# Designing an antibody Fv against a Marinicella DUF1820 family protein

The target is a DUF1820 family protein from Marinicella.

Target sequence: MKTKSLYRINYITNADVYELYAQSVSSQDMLGFITLSDLLFEVNTQVVIDPVEERLKTEFEGVKTLHIPLHNVLKIEEVEQKQSCKIKALKAHNNITTLSPQPGTKP

Starting Fv, numbered sequentially along each chain: VH: EVQLVQSGAEVKKPGESLKISCKASGYTFTEYLIGWVRQMPGKGLEWMGIIDPYTSTTRYSPSFQGQVTISADKSISTAYLQWSSLKASDTAMYYCARSPLSKPAFDYWGQGTLVTVSS VL: DIQMTQSPSSLSASVGDRVTITCQASQDIIDYLNWYQQKPGKAPKLLIYDADSLQTGVPSRFSGSGSGTDFTLTISSLQPEDIATYYCQQSDGSPPWTFGQGTKVEIK

This is the structural model for those sequences.
Amino acid sequence: MKTKSLYRINYITNADVYELYAQSVSSQDMLGFITLSDLLFEVNTQVVIDPVEERLKTEFEGVKTLHIPLHNVLKIEEVEQKQSCKIKALKAHNNITTLSPQPGTKP
Amino acid sequence: EVQLVQSGAEVKKPGESLKISCKASGYTFTEYLIGWVRQMPGKGLEWMGIIDPYTSTTRYSPSFQGQVTISADKSISTAYLQWSSLKASDTAMYYCARSPLSKPAFDYWGQGTLVTVSS
Amino acid sequence: DIQMTQSPSSLSASVGDRVTITCQASQDIIDYLNWYQQKPGKAPKLLIYDADSLQTGVPSRFSGSGSGTDFTLTISSLQPEDIATYYCQQSDGSPPWTFGQGTKVEIK
């Protein structure tokens, strides 16, 4: 018996880090990509009240599947509960550390 | 140059309505959030609420929910803060400020609107 | 609501002194912590965002550090124009984006 999984994905797009939630993540649909399906932007029975998450919901309106180049994926976590989706500007750092994911970790 | 220009000081009596404005220029109005911050005389900053002018989505601090209305008119790049019935305890300085979505911080502030409510 | 507690409530220091102001969040806010300066009679001004990122046009004597629940604003060499009240603010995801109560800095 397997309940539906919930994933939290952090990835780089356009110098920002997006943190999204999806119920399906696959590496098998397109070579060199991670595929997200069933994106979640708040529970359907609630009014969306987080302005950033509402903007993301609008951005992904009509998106059935999202294919992210693997090299832009920072991490994928299987989680128990959805939290608000986030956008965070990528910090300007020297060299090697500029693409490392650091939500919740300070340099 | 990014500017947020607020409407002028107001002197009001309890029970009166009021709508103050915050006109944005120097950037694309719908790309940033607009927040309102209260500062009572001699006190600190209080986050009142925020609006996304693109979606018209608002969020209020619990202390201000039902007490004020935040709105925006994107055709004239202007945000508003509105009371239907002012109280003496609404006497304060009110600031508008903008926030990028990806850097949630108030990077530019209006000059403030002083609201005085007294009998 | 996430509560933000600043320490100290006020301080007095000499020109050239290193000044440290702390801010504590009631829950983990990662690095979603901003610092503002408000000079008497003026609107607040953003100094630091994302805990340690210096806003454009802010002098380099200002710096921020910390993560999780404990954050610090440092003025490496206090100048006369730094007389102000300093506020921290958390902006972790969903509003409200609460402010600390403020720290008044004076020159002695």

All structures and effects described here come from computation, not from experiment.

## Round 1

Q: What does light-chain p.Asp50Glu do in CDR-L2?

A: It is expected to reduce affinity. Light-chain Asp50 makes a backbone hydrogen bond with target Lys91, whereas the variant cannot be placed reliably on the target. Glutamate keeps the charge, so its extra length may be the problem.

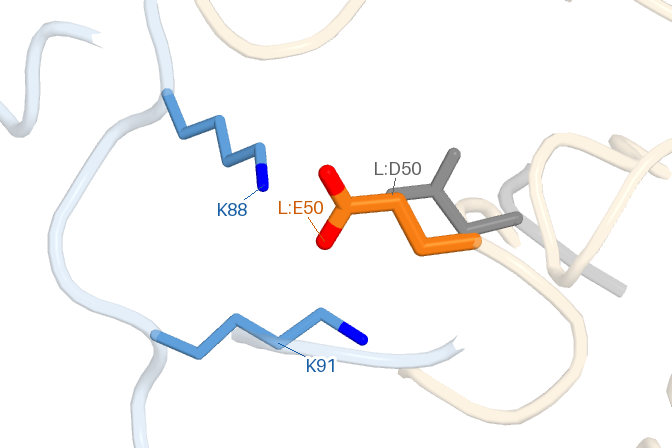
Light-chain p.Asp50Glu near target Lys88 and Lys91, with the old side chain gray, the new one orange and target residues blue. Throughout, dashed lines are the polar contacts of just the one model drawn; the text goes by what most predictions agree on, which may be fewer bonds.

## Round 2

Q: How does the conservative pair heavy-chain p.Leu101Ile / light-chain p.Ser53Asn fare?

A: Predicted affinity is lower. Leu101 in CDR-H3 rests against target Val52 and Arg55, while Ser53 in CDR-L2 only grazes target Lys91. The variant's binding mode is uncertain. Isoleucine's branch near the backbone may fit poorly, but neither change is tested alone.

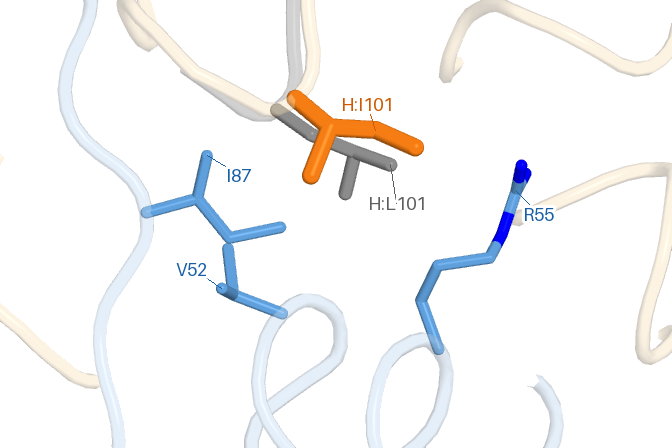
Heavy-chain p.Leu101Ile with target Val52, Arg55 and Ile87.

## Round 3

Q: What follows from light-chain p.Tyr32Lys in CDR-L1?

A: The calculation disfavors it. Tyr32 lies against target Lys88, and with lysine in its place no dependable complex emerges. Trading an aromatic surface for a positive charge beside another lysine plausibly costs packing and adds repulsion.

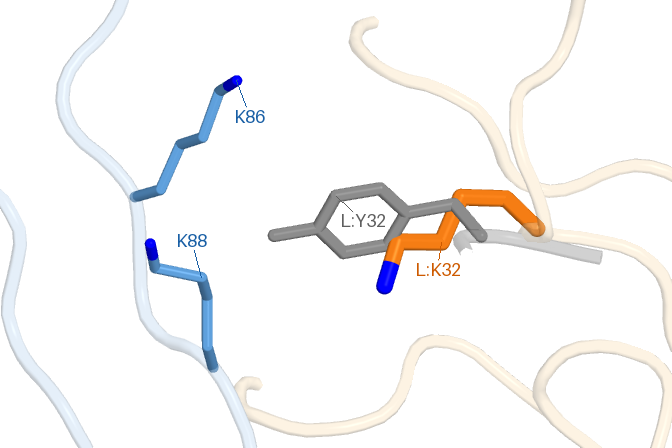
Light-chain p.Tyr32Lys with target Lys86 and Lys88.

## Round 4

Q: Light-chain p.Ala51Tyr / p.Asp52Tyr adds rings to CDR-L2. What is the effect?

A: The pair underperforms in silico. Ala51 has no stable target contact, but Asp52 forms a salt bridge with target Lys91 that tyrosine cannot make. The new contacts are unresolved, so lost charge and added bulk both remain possible causes.

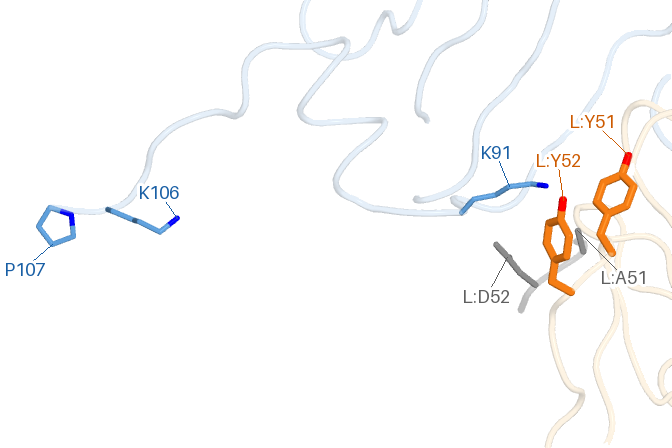
Light-chain p.Ala51Tyr / p.Asp52Tyr with target Lys91, Lys106 and Pro107.

## Round 5

Q: How does light-chain p.Asp31Lys / p.Asp50Glu compare with the running best, still the starting design?

A: It is computed to be unfavorable. Asp31 in CDR-L1 forms salt bridges with target Lys88 and Lys91, which a lysine would probably repel. However, the variant has no trustworthy structure, and p.Asp50Glu is already disfavored alone, so the charge reversal's share is unknown.

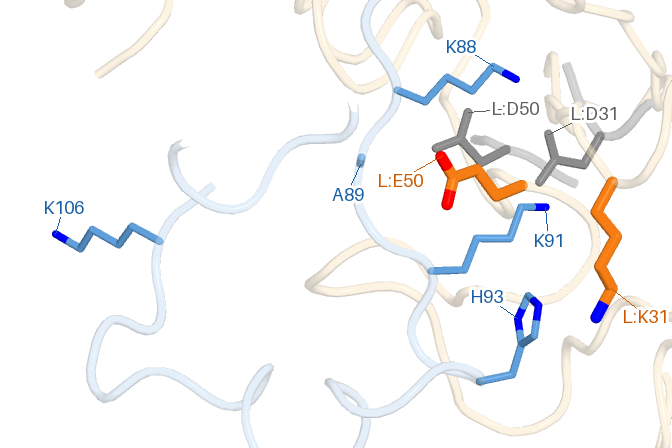
Light-chain p.Asp31Lys / p.Asp50Glu with target Lys88, Ala89, Lys91 and His93.

## Round 6

Q: What comes of heavy-chain p.Thr57Val / light-chain p.Gly93Asn?

A: The pair is expected to enhance affinity and becomes the running best. In CDR-H2, Val57 keeps threonine's contact with target Glu54 and adds Pro51, whose nonpolar ring may prefer a methyl to a hydroxyl. In CDR-L3, position 93 trades a marginal contact with target Asp50 for one with Lys86.

Elsewhere, light-chain Asp50 settles against target Lys91, and heavy-chain Leu101 loses target Val52. Neither change can take sole credit.

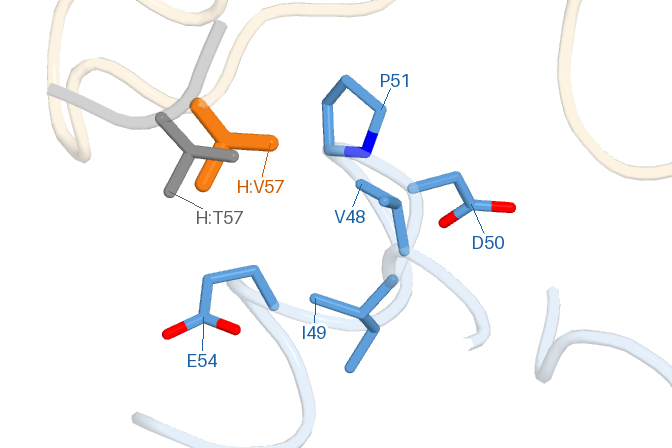
Heavy-chain p.Thr57Val with target Ile49, Asp50, Pro51 and Glu54.

## Round 7

Q: What happens with heavy-chain p.Tyr54Asn / light-chain p.Tyr32Arg?

A: Predicted affinity is far lower. Tyr54 in CDR-H2 leans on target Arg55, and Tyr32 on target Lys88. Without these rings, the Fv finds no convincing placement. Asparagine may offer too little surface, while arginine, like lysine in round 3, may be repelled.

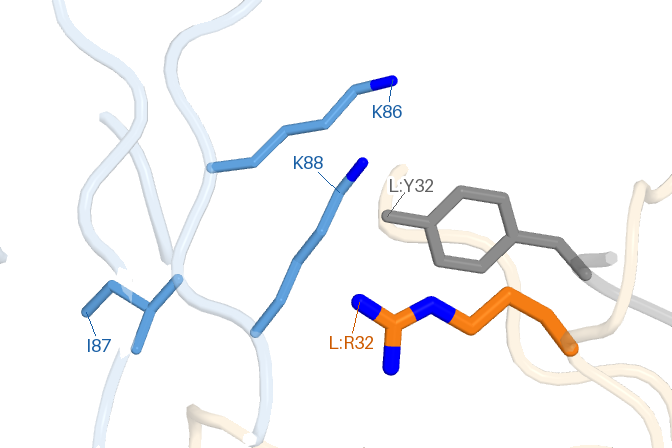
Light-chain p.Tyr32Arg with target Lys86, Ile87 and Lys88.

## Round 8

Q: How does heavy-chain p.Tyr54Leu / p.Ser102Asp fare?

A: It is favored by the calculation, and both changes carry forward. Leu54 still meets target Arg55, so a ring seems unnecessary there. In CDR-H3, Asp102 retains serine's contacts with target Ile87, Lys88 and Ala89, including the backbone-to-backbone hydrogen bond with Ala89. It also reaches target Asp16, bringing like charges together. These contacts do not clearly explain the gain or assign it to either change.

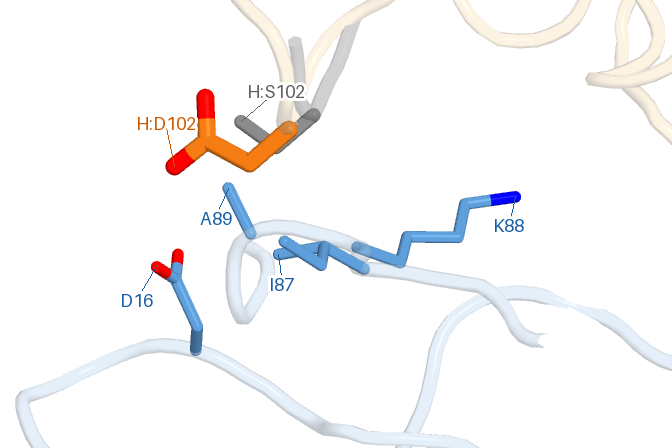
Heavy-chain p.Ser102Asp with target Asp16, Ile87, Lys88 and Ala89.

## Round 9

Q: What is the effect of light-chain p.Tyr32Ile?

A: It underperforms in silico. In the running best, Tyr32 spans target Lys86 and Lys88, whereas isoleucine only brushes Lys86. Heavy-chain Leu101 regains target Val52, evidently without compensating. Because isoleucine is uncharged, the result suggests that tyrosine's reach and flat surface matter in themselves.

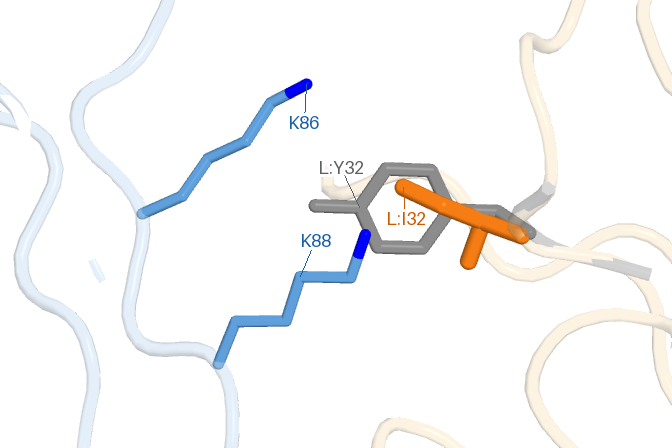
Light-chain p.Tyr32Ile with target Lys86 and Lys88.

## Round 10

Q: What does light-chain p.Pro95Ala do in CDR-L3?

A: Predicted affinity is higher, giving a new running best. Pro95 only skims target Asp50 at this stage, and Ala95 makes no lasting contact. The gains lie elsewhere: target Asp50 acquires a salt bridge with heavy-chain Arg59, plus packing and a hydrogen bond with light-chain Asn93. Removing proline's backbone constraint may let these neighbors settle closer.

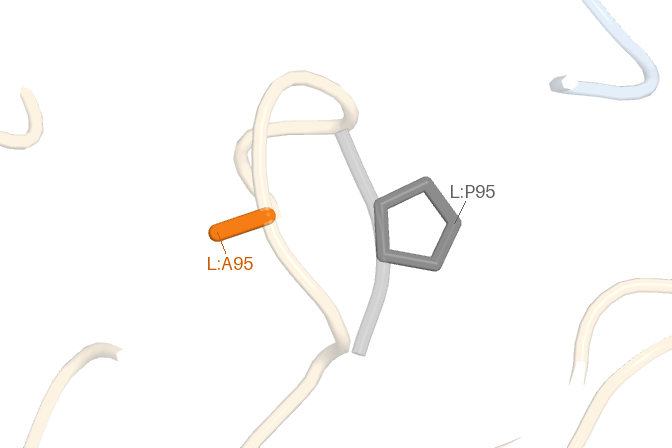
Light-chain p.Pro95Ala, with the old binder laid onto the new pose and no target residue near enough to draw.

## Round 11

Q: In the same loop, how does light-chain p.Asp92Trp perform?

A: The change is computed to be unfavorable. Tryptophan still touches target Lys86 but gives up aspartate's salt bridge to it. Light-chain Asn93 gains packing against Lys86 yet loses its backbone hydrogen bond to target Ser84. Also lost are the heavy-chain Arg59 bridge to target Asp50 and light-chain Asp50's packing against target Lys91. Bulk seems a poor substitute for charge here.

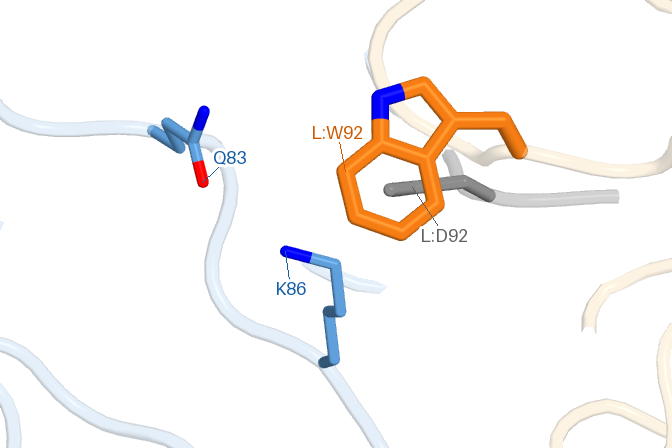
Light-chain p.Asp92Trp with target Gln83 and Lys86.

## Round 12

Q: What results from heavy-chain p.Leu101Tyr / light-chain p.Asp92Gly?

A: The pair is expected to reduce affinity sharply. Leu101 sits against target Arg55, and Asp92 pairs with target Lys86. Glycine cannot keep that salt bridge, and tyrosine may crowd leucine's site, but the modelled complex is too uncertain to confirm either as the cause.

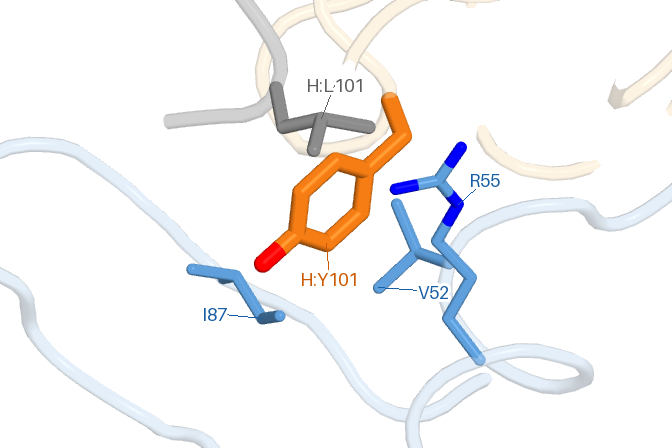
Heavy-chain p.Leu101Tyr with target Val52, Arg55 and Ile87.

## Round 13

Q: How does heavy-chain p.Leu54Asn / light-chain p.Asp52Ala compare with the running best?

A: It is disfavored by the calculation. Asn54 keeps little of leucine's contact with target Arg55, and Ala52 forfeits the salt bridge to target Lys91. Either loss could be responsible, echoing rounds 7 and 4.

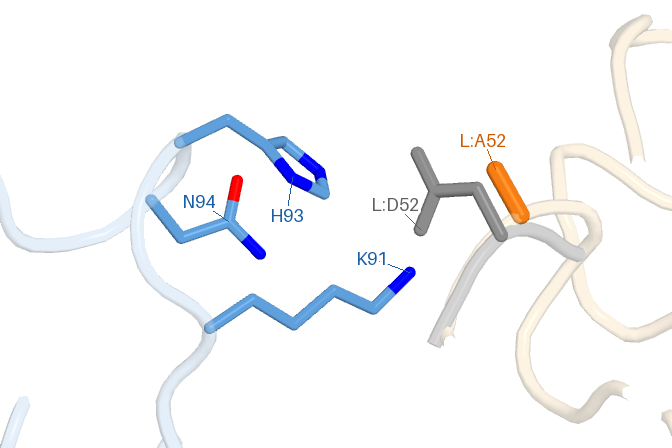
Light-chain p.Asp52Ala with target Lys91, His93 and Asn94.

## Round 14

Q: What happens with heavy-chain p.Asp52Ala / light-chain p.Ser94Asp?

A: The pair underperforms by a wide margin in silico, and its placement is unreliable. Alanine removes the CDR-H2 salt bridge to target Arg55. Ser94 in CDR-L3 touches target Gln83 and hydrogen-bonds to Lys86 and the Ser84 backbone, an arrangement that may need its hydroxyl. The two effects cannot be separated.

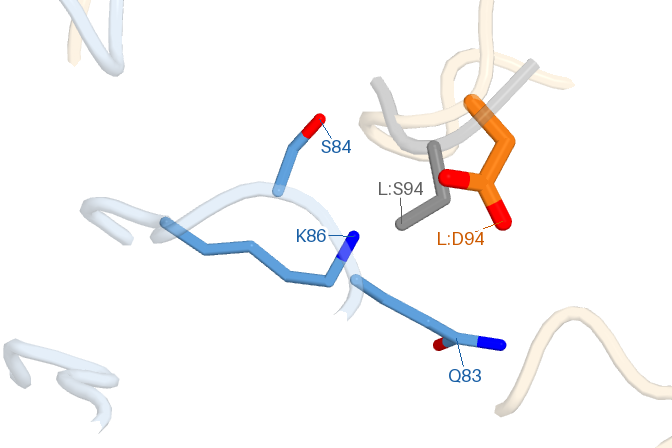
Light-chain p.Ser94Asp, laid onto the earlier design's pose, with target Gln83, Ser84 and Lys86.

## Round 15

Q: Heavy-chain p.Asp102Lys reverses a charge. What follows?

A: Predicted affinity is essentially unchanged, so Asp102 stays. Lysine forms a salt bridge with target Asp16 in place of the like-charge approach, keeping the packing and the backbone hydrogen bond with target Ala89. Those shared contacts probably matter more than charge.

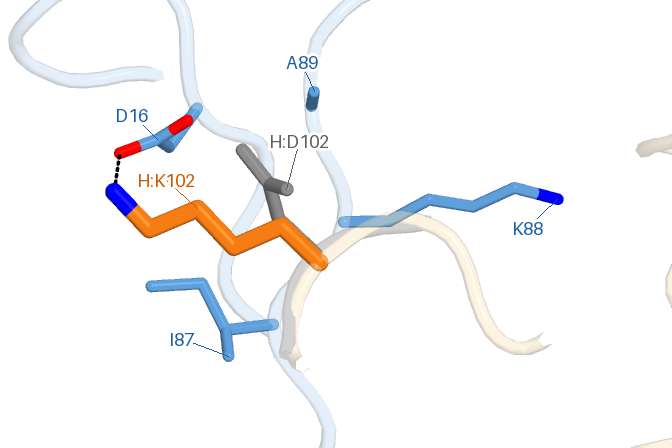
Heavy-chain p.Asp102Lys with target Asp16, Ile87, Lys88 and Ala89.

## Round 16

Q: What comes of heavy-chain p.Lys103Gly / light-chain p.Tyr32Phe?

A: The calculation disfavors it. Gly103 in CDR-H3 loses lysine's contact with target Ala89, and Phe32 keeps target Lys86 but not Lys88. Light-chain Ser94 also parts from target Gln83. Tyrosine's hydroxyl may help it reach Lys88, though the glycine could equally explain the outcome.

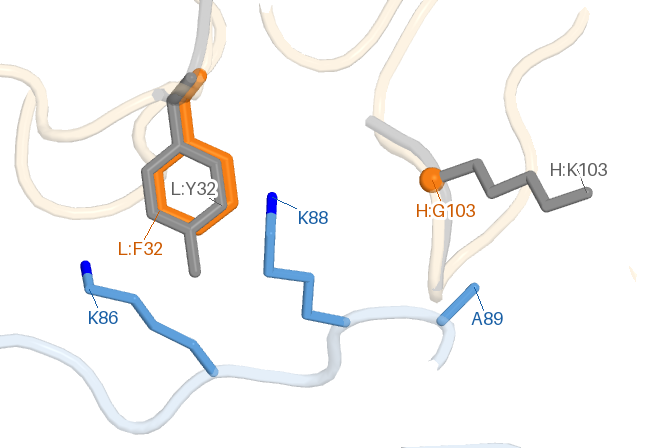
Heavy-chain p.Lys103Gly / light-chain p.Tyr32Phe with target Lys86, Lys88 and Ala89.

## What this target wants

The overall best comes from round 10, with predicted affinity far higher than at the start and a confidently modelled interface. It carries heavy-chain p.Tyr54Leu / p.Thr57Val / p.Ser102Asp and light-chain p.Gly93Asn / p.Pro95Ala.

Final Fv: VH: EVQLVQSGAEVKKPGESLKISCKASGYTFTEYLIGWVRQMPGKGLEWMGIIDPLTSVTRYSPSFQGQVTISADKSISTAYLQWSSLKASDTAMYYCARSPLDKPAFDYWGQGTLVTVSS VL: DIQMTQSPSSLSASVGDRVTITCQASQDIIDYLNWYQQKPGKAPKLLIYDADSLQTGVPSRFSGSGSGTDFTLTISSLQPEDIATYYCQQSDNSAPWTFGQGTKVEIK

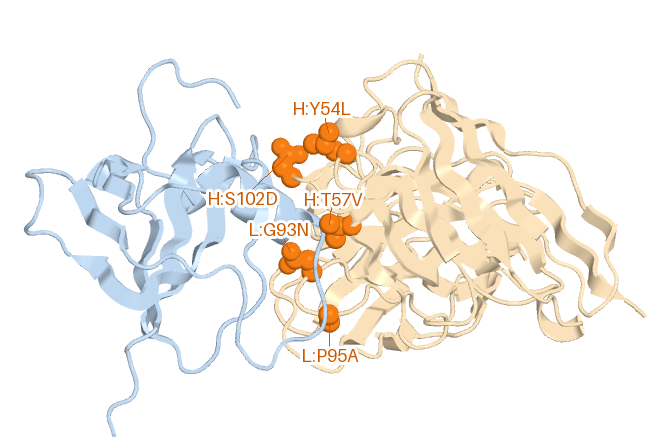
The final complex, with the target pale blue, the binder pale orange and side chains that differ from the start as orange spheres.

Facing target Lys86, Lys88 and Lys91, the predictions favor an acidic light chain, with aspartates at 31, 50, 52 and 92 and Tyr32 for packing. They also favor light-chain Asn93 and Ser94 for hydrogen bonds, with alanine over proline at 95.

On the heavy chain, they favor Asp52 for a salt bridge to target Arg55, flanked by nonpolar Leu54 and Leu101. Val57 supplies a small hydrophobic surface for target Ile49, Pro51 and Glu54, and Arg59 pairs with target Asp50. Heavy-chain position 102 holds target Ala89 through its backbone and tolerates either charge, with Lys103 packed alongside.

The calculations argue against removing or lengthening the salt-bridging aspartates where tested, placing positive light-chain residues by the target's lysines, and replacing light-chain Tyr32. On the weaker evidence of paired changes, they also disfavor asparagine at heavy-chain 54 and replacing heavy-chain Leu101, heavy-chain Lys103 or light-chain Ser94.